# Fitting a minibinder to a phosphohistidine phosphatase

A protein surface that mixes acidic, basic and nonpolar patches poses a problem of placement: a charge that suits one spot can be repelled nearby, and any polar group that gets buried must give up its water. The target here, a phosphohistidine phosphatase from Bacteroidota (possibly a single domain of it), presents such a surface to a three-helix minibinder of 66 residues.

Target sequence: MKTLYIIRHAKSSWENPTMSDLDRPLNERGKRDAPRMGKRLKEKAIQPSVMISSPAKRAFGTAKRIAEVLGYPKEKIKKEKSLYHGDEVGMLSAVQDINDKHDVAILFGHNPGLTDFVNSLMDGEMDIDNVPTCGVVAFELNLEHWKDAAWGKGKMLFFDYPKSKED

Starting binder sequence: MSERQRLRRRLRRYIRRAYEKLEAGELTGAERIEYLRALYLYFLASPGDDDHAEYYLQQLQEARRQ

Folding the sequences together gives this model.
């Protein structure tokens, strides 16, 4: 049994238009939303054994803030470039490469590829229209090995995002 | 499915295919303009992403001037 959490980076800053996209940071809303969603994960007693992030500053910044709330060491967060430029195939490959010693993984990525990925991974007829910034989609995968992850094999446990409730 | 949801789905499919060409070094200048337009429209249609849409509009306008 494997549990996978897919998180879109929190809201980013557009204040410096000359900054490279890779280096574009979170804005003030994003800095608040990331720990807010971290608290919701902590309240669900979610304890990841691996966190893997796009190398983009906004994604890694989201990952670090959620890691802090969950008590996960930020220096152990892995960077994976296929999550930055990733279409859904690149995201699936990143999941398939997770070491089997890990049963609970969180991945941080970007739209539009992230929304494609969660919809393609999901079993059943449900279709998520849009994963907003700092949105979290949780999957249960009835698999022994991460390499066996495949389209249509994810049972969605929940979909949550900052504006789903006030807290 | 709403009209907005259908539009976003079509745009995601196009963006995915254009990105594959971009990664392969096969995206033409005309295709790059359409790729930027698709990203603009996608984020414009996405709740809470207006600033993201504005970024791609600026990129599109710059690309058209070249």

The binder's first helix faces the target's acidic Asp87, Glu88, Asp116, Asp127 and Asp129. Its second helix rests on target Pro112, while the following loop and third helix reach target Arg8, Lys11 and Trp14. All structures and binding outcomes here are computed predictions, and none comes from an assay.

Each mutant is made from the working design, meaning the best so far, and is compared with it. Replacements are always in the binder.

## Contacts at target Trp14 and Pro112

The first mutant changes aspartate 51 to valine in the third helix, where the aspartate lies against target Trp14. By the model, it is far less likely to bind. No reliable bound structure emerges, so the cause is uncertain, but this design may depend on having negative charge near the target's basic residues.

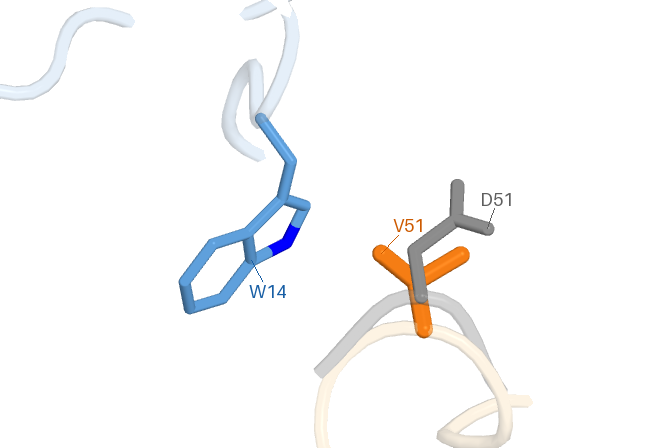
Aspartate 51 to valine beside target Trp14, with the old side chain in gray, the new one in orange and the target in blue. Each close-up shows one of several predicted models, with close polar atoms joined by dashes; only those that persist from model to model count as bonds in the text.

On the second helix, phenylalanine 43 to histidine alters a ring that rests on target Asn111 and Pro112. The model finds this mutant less likely to bind and cannot place it with confidence. Histidine is smaller and more polar, and may make a poorer cover for proline's nonpolar ring.

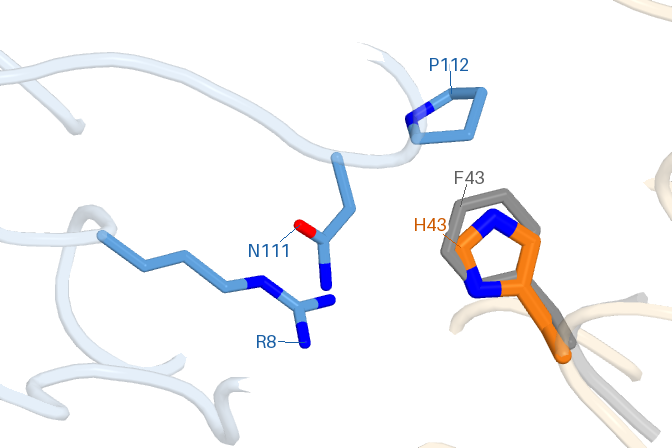
Phenylalanine 43 to histidine, with target Arg8, Asn111 and Pro112.

## The first helix and the acidic surface

Arginine 8 to threonine comes together with arginine 16 to tryptophan. Binder Arg8 forms a salt bridge, a close pairing of opposite charges, with target Asp129, and binder Arg16 lies against target Glu88 and pairs with it. Binding is predicted to be less likely, with no dependable structure. Lost charge pairing is a plausible cause, though neither replacement is tested alone.

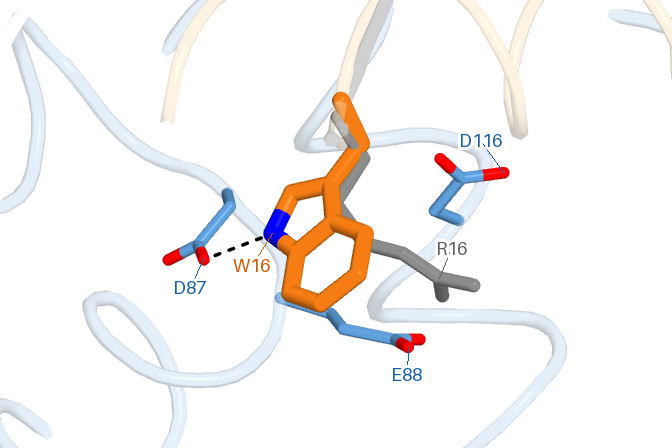
Arginine 16 to tryptophan, with target Asp87, Glu88 and Asp116.

Glutamine 5 to glutamate puts a charge on a side chain that touches target Asp129. This mutant is less likely to bind, by the model, and its position on the target is unresolved. Repulsion between the acids may be more than the interface can absorb as it stands.

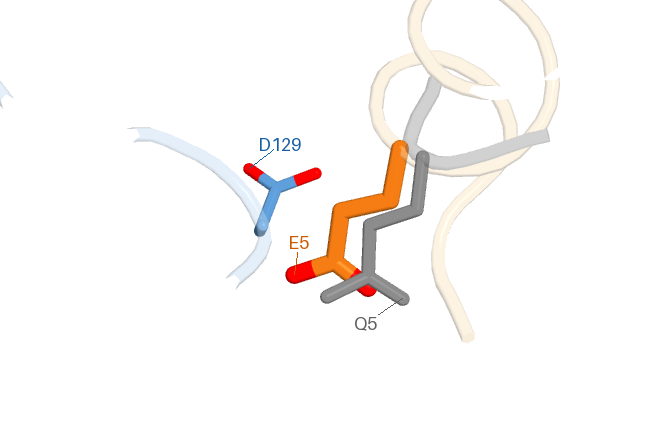
Glutamine 5 to glutamate beside target Asp129.

The next mutant combines arginine 9 to proline with glutamate 23 to isoleucine. Binder Arg9 pairs with target Asp127, whereas binder Glu23 has no consistent partner. The model rates binding less likely and settles on no clear arrangement. Proline removes the charge and lacks the backbone hydrogen that helices use for bonding, making it the likelier, though unproven, cause.

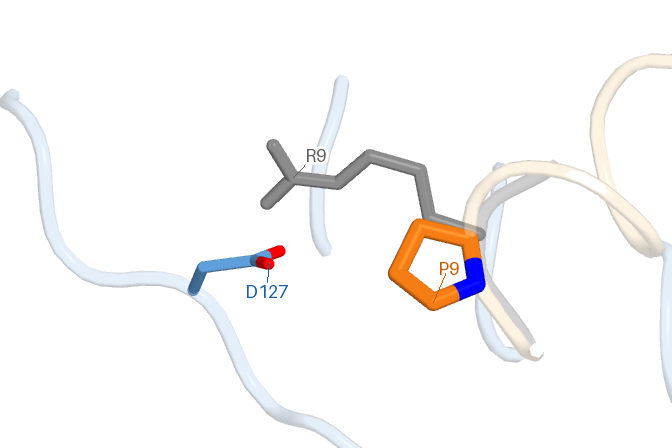
Arginine 9 to proline beside target Asp127.

Glutamate 23 to lysine reverses the charge at that unpartnered position. The mutant is about as likely to bind as before, by the model, and is not kept. The lysine does form a salt bridge with target Asp87, but an exposed ion pair may gain little over leaving both charges in water.

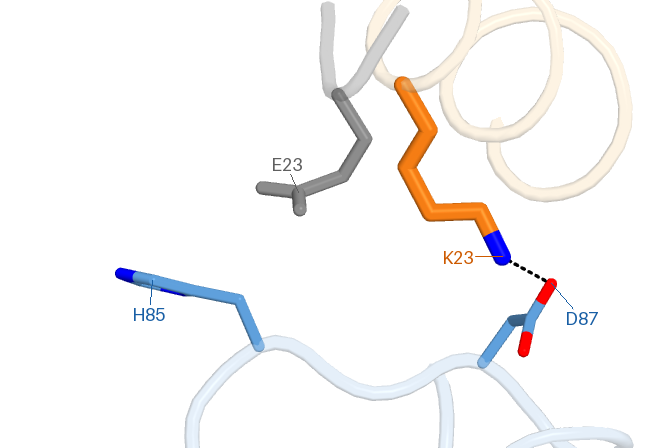
Glutamate 23 to lysine, with target His85 and Asp87.

## Target Pro112 and the surrounding acids

Tyrosine 42 to arginine exchanges an aromatic ring lying on target Pro112 for a flexible, charged chain. Modelled binding becomes less likely, and no trustworthy complex results. Although acids are nearby, this position probably benefits more from a flat surface against the proline.

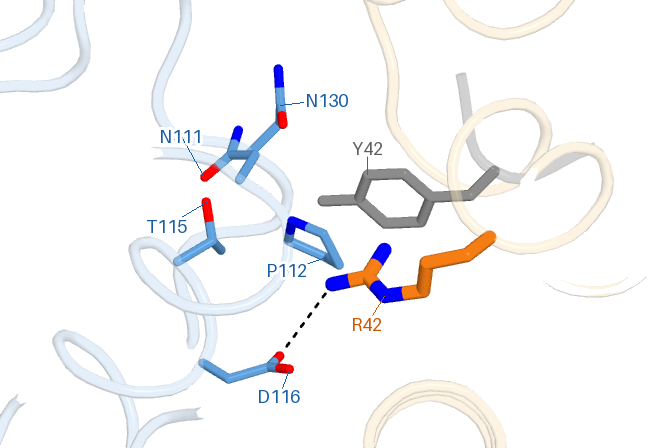
Tyrosine 42 to arginine, with target Asn111, Pro112 and Asp116.

Arginine 16 to asparagine is paired with proline 47 to glutamine. The arginine bridges to target Glu88, and the proline, in the binder's loop, only grazes target Asn130. The mutant is less likely to bind in the model, which leaves its placement uncertain. Either the lost charge or a floppier loop could be responsible.

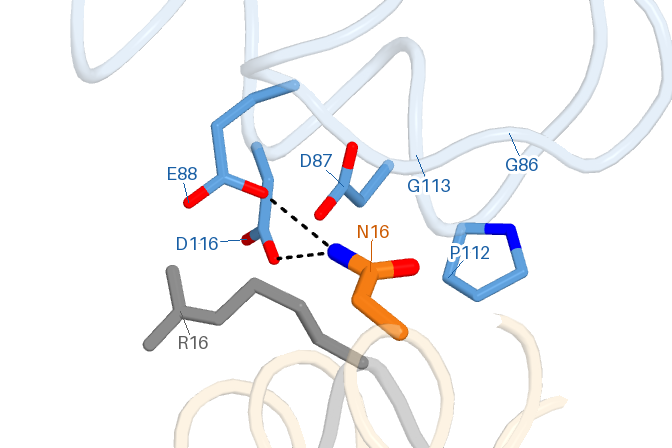
Arginine 16 to asparagine, with target Asp87, Glu88, Pro112 and Asp116.

Phenylalanine 43 to leucine keeps a nonpolar side chain at the position touching target Asn111 and Pro112. By the model, binding is far less likely, with no convincing bound structure. Hydrophobicity alone seems insufficient here, and the ring's size and flatness probably matter.

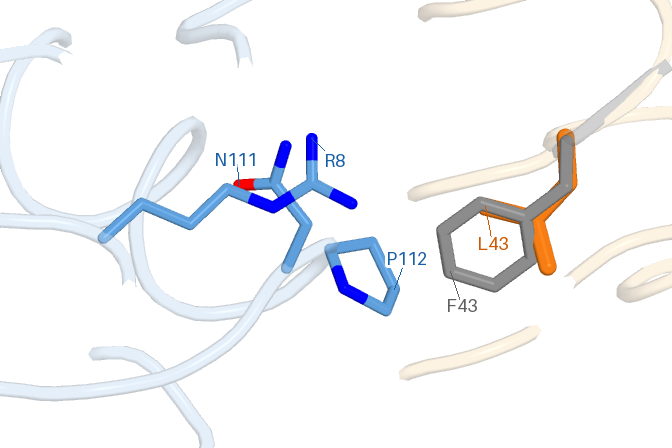
Phenylalanine 43 to leucine, with the mutant overlaid on the earlier design's bound position near target Arg8, Asn111 and Pro112.

Glutamate 20 to asparagine removes a negative charge sitting close to target Asp87. The predicted likelihood of binding hardly moves, so the starting sequence remains the working design. The asparagine just brushes Asp87, and binder Arg12 loses its hydrogen bond to the backbone of target Asp129, which may offset any relief from repulsion.

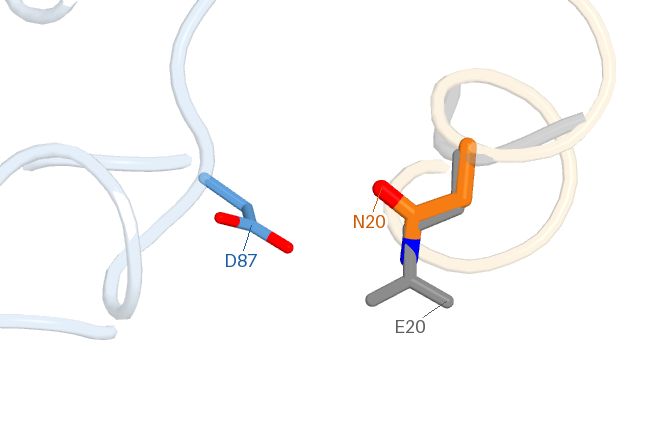
Glutamate 20 to asparagine beside target Asp87.

## The basic patch and the middle of the interface

Histidine 52 to aspartate replaces a third-helix ring that leans on target Trp14. This mutant is more likely to bind, by the model, and becomes the working design. The aspartate forms salt bridges with target Arg8 and Arg24, and its carboxylate probably suits this concentration of positive charge better than a mostly neutral histidine does.

Other contacts adjust as well. Binder Gln5 gains a hydrogen bond to target Asp129, and binder Glu54 and Tyr55 meet target Trp14 and Asp21, respectively. Binder Arg12 loses touch with target Thr115 and the Asp129 backbone, and binder Tyr19 loses its hydrogen bond to the backbone of target His85.

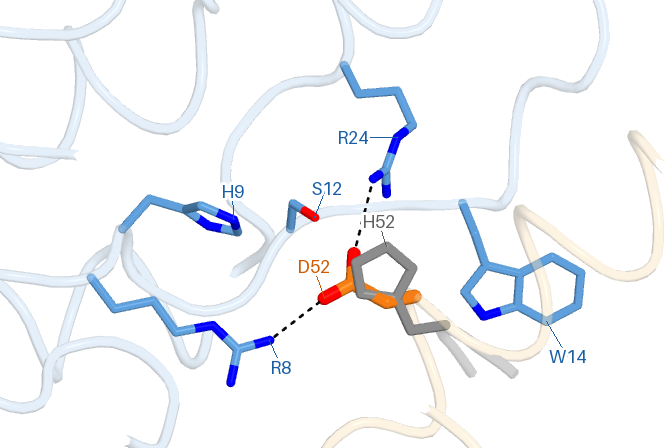
Histidine 52 to aspartate, with target Arg8, Trp14 and Arg24.

With Asp52 in the binder, arginine 12 to lysine accompanies phenylalanine 43 to asparagine. The arginine lies across target Pro112 and Asp116, pairing with the latter, and the phenylalanine now touches target Asn111. The model judges the mutant far less likely to bind and gives no reliable complex. Losing the ring is a reasonable suspect, but lysine also lacks arginine's broad, flat charged group.

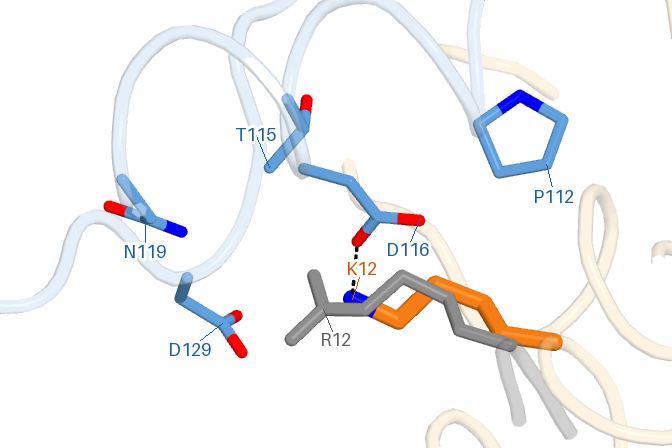
Arginine 12 to lysine, with target Pro112, Thr115, Asp116 and Asp129.

Another mutant joins phenylalanine 43 to leucine with serine 46 to leucine, changing the contact with target Asn111 and a loop residue that skims target Asn130. It is less likely to bind, according to the model. Binder Leu43 sits against target Asn111 and Pro112, and binder Leu46 against Asn130, but the whole binder shifts.

Binder Arg12 leaves target Pro112 and pairs with target Asp127, binder Arg16 and Tyr19 gain hydrogen bonds to target Ser120 and Asp87, and binder Gln5 parts from target Asp129. The new contacts apparently fail to make up for the disturbed fit.

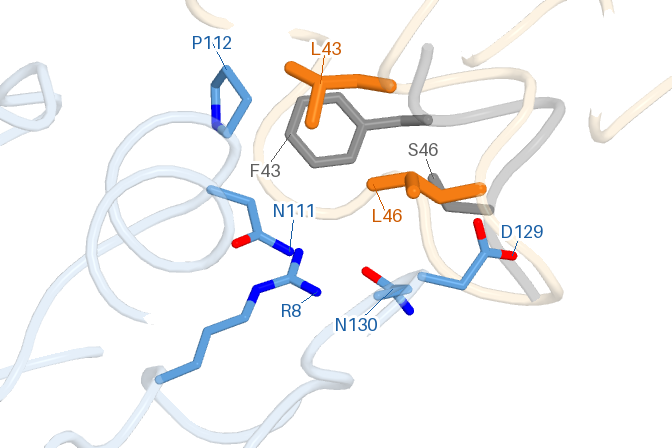
Phenylalanine 43 to leucine and serine 46 to leucine, with target Asn111, Pro112 and Asn130.

## The edges of the interface

Glutamine 5 to methionine is tried with tyrosine 19 to asparagine. The glutamine touches and hydrogen-bonds to target Asp129, and the tyrosine rests on target His85. Binding is about equally likely in the model, and neither replacement is kept. Methionine maintains contact without the hydrogen bond, while asparagine scarcely reaches His85. Neither original interaction seems essential, although opposing effects could cancel.

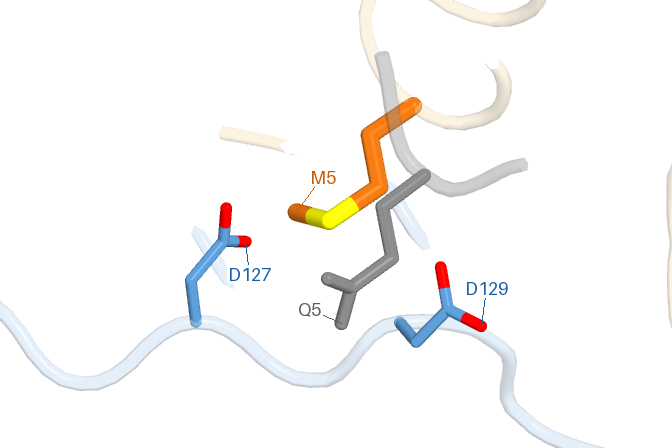
Glutamine 5 to methionine, with target Asp127 and Asp129.

Glutamine 5 to glutamate and aspartate 51 to valine now come together. In the working design, the glutamine hydrogen-bonds to target Asp129, while the aspartate touches target Trp14 and hydrogen-bonds to target Asn27. The model finds this mutant more likely to bind, and both replacements are carried forward.

Binder Val51 nestles against target Ser13 and Trp14, and binder Glu5 stays against Asp129 despite their like charges. Binder Arg12 regains target Thr115 and the Asp129 backbone, binder Arg16 settles against target Glu88, and binder Tyr55 loses contact with target Arg24.

Each replacement alone is unfavorable in the starting design. Perhaps binder Asp52 now supplies the negative charge near the basic patch, freeing position 51 for nonpolar packing. The contacts do not explain any benefit from Glu5, and neither replacement can take the credit separately.

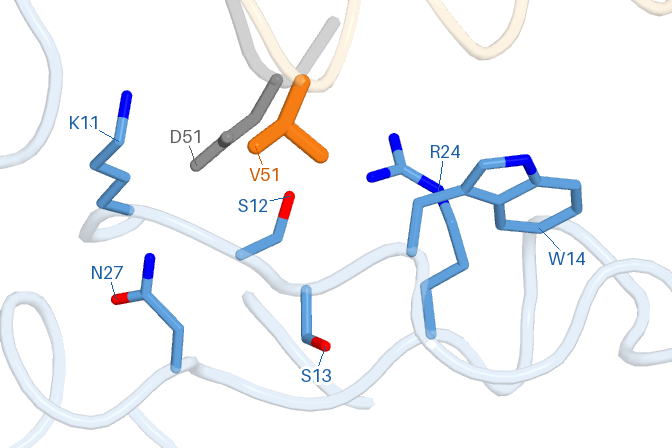
Aspartate 51 to valine, with target Ser13, Trp14, Arg24 and Asn27.

Glutamate 23 to lysine returns, at a position that still has no steady partner on the target. This time the mutant is more likely to bind, by the model, and it becomes the working design. The lysine again bridges to target Asp87, plausibly improving the charge match. That contact does not explain the different outcome, though the intervening replacements may hold the helix where the pairing is worth more.

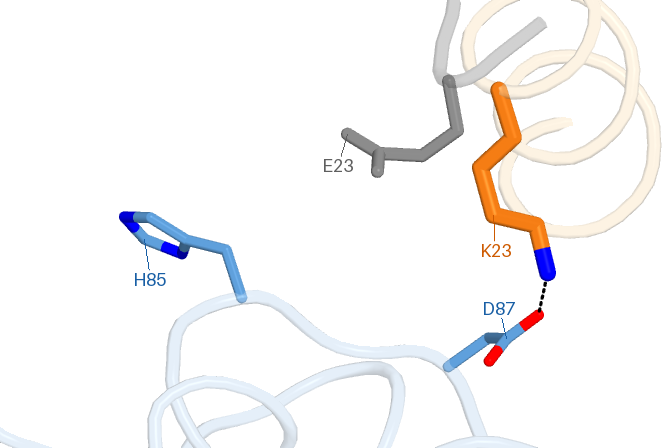
Glutamate 23 to lysine near target His85 and Asp87.

## Binder position 43 and the flanking polar contacts

Glutamate 20 to arginine is combined with phenylalanine 43 to histidine. The glutamate sits near the like charge of target Asp87, and the phenylalanine covers target Asn111 and Pro112. By the model, the chance of binding is essentially unchanged, and the working design stays. Binder Arg20 pairs with target Glu88, while the histidine keeps only the Asn111 contact. A better charge match may be compensating for poorer packing.

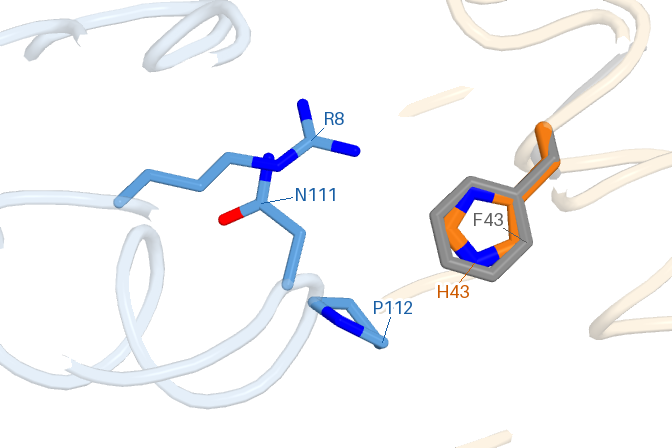
Phenylalanine 43 to histidine near target Arg8, Asn111 and Pro112.

Phenylalanine 43 to histidine next appears with serine 46 to threonine, altering the same ring and the light touch on target Asn130. This mutant is far less likely to bind in the model. The histidine again misses target Pro112, the threonine only grazes Asn130, and binder Gln58 loses a hydrogen bond to target Trp14. These modest changes do not fully explain so large a drop.

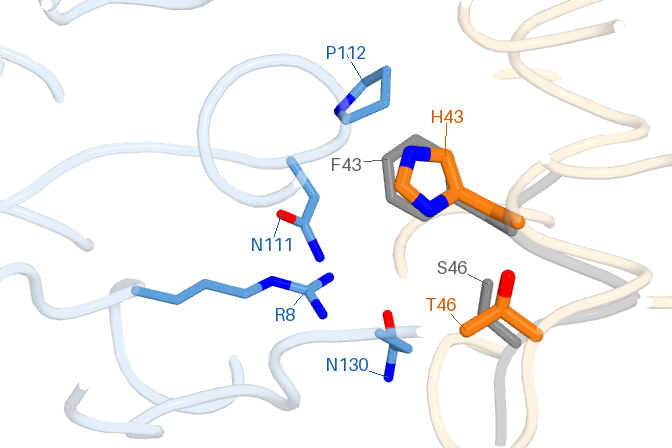
Phenylalanine 43 to histidine and serine 46 to threonine, with target Asn111, Pro112 and Asn130.

Phenylalanine 43 to histidine is also paired with aspartate 50 to glutamate, which lengthens an acid bridged to target Lys11. The model makes binding less likely. The glutamate preserves that salt bridge, while the histidine touches target Asn111 without reaching Pro112. Lost proline packing is again a plausible cause, though the longer acid may contribute.

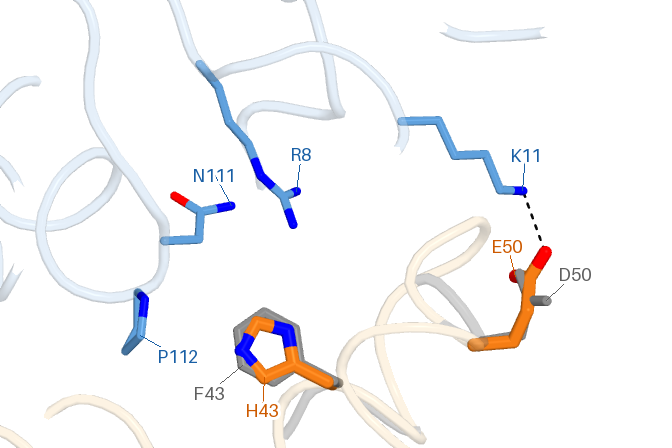
Phenylalanine 43 to histidine and aspartate 50 to glutamate, with target Lys11, Asn111 and Pro112.

## The whole interface

The best design carries glutamine 5 to glutamate, glutamate 23 to lysine, aspartate 51 to valine and histidine 52 to aspartate. By the model, it is far more likely to bind than the starting design, and its interface is predicted with confidence.

Final binder sequence: MSERERLRRRLRRYIRRAYEKLKAGELTGAERIEYLRALYLYFLASPGDDVDAEYYLQQLQEARRQ

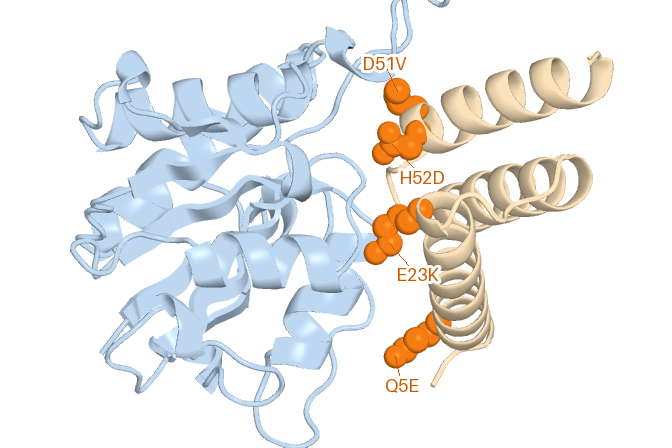
The final complex, with the target in pale blue, the binder in pale orange and the side chains that differ from the start as orange spheres.

The predictions favor a binder that answers each patch with its own chemistry. Along the first helix, that means positive side chains: binder Arg8, Arg9, Arg12, Arg16 and Lys23 face target Asp129, Asp127, Asp116, Glu88 and Asp87, respectively. In the middle, it means nonpolar cover for target Pro112 from binder Ile15, Leu39 and the aromatic Tyr42 and Phe43.

At the basic patch, the predictions favor acids, with binder Asp49 meeting target Arg8, binder Asp50 meeting target Lys11, and binder Asp52 meeting target Arg8 and Arg24. Binder Val51, Glu54, Tyr55 and Gln58 gather around target Trp14, although the valine is favored only in designs that also carry Asp52 and Glu5.

The predictions argue against smaller or more polar side chains at binder position 43, arginine at 42 and, less certainly, proline in the first helix or removal of its interface arginines. They also suggest judging binder positions 5, 23 and 51 in context, since the same replacement there can fare differently once the rest of the interface changes.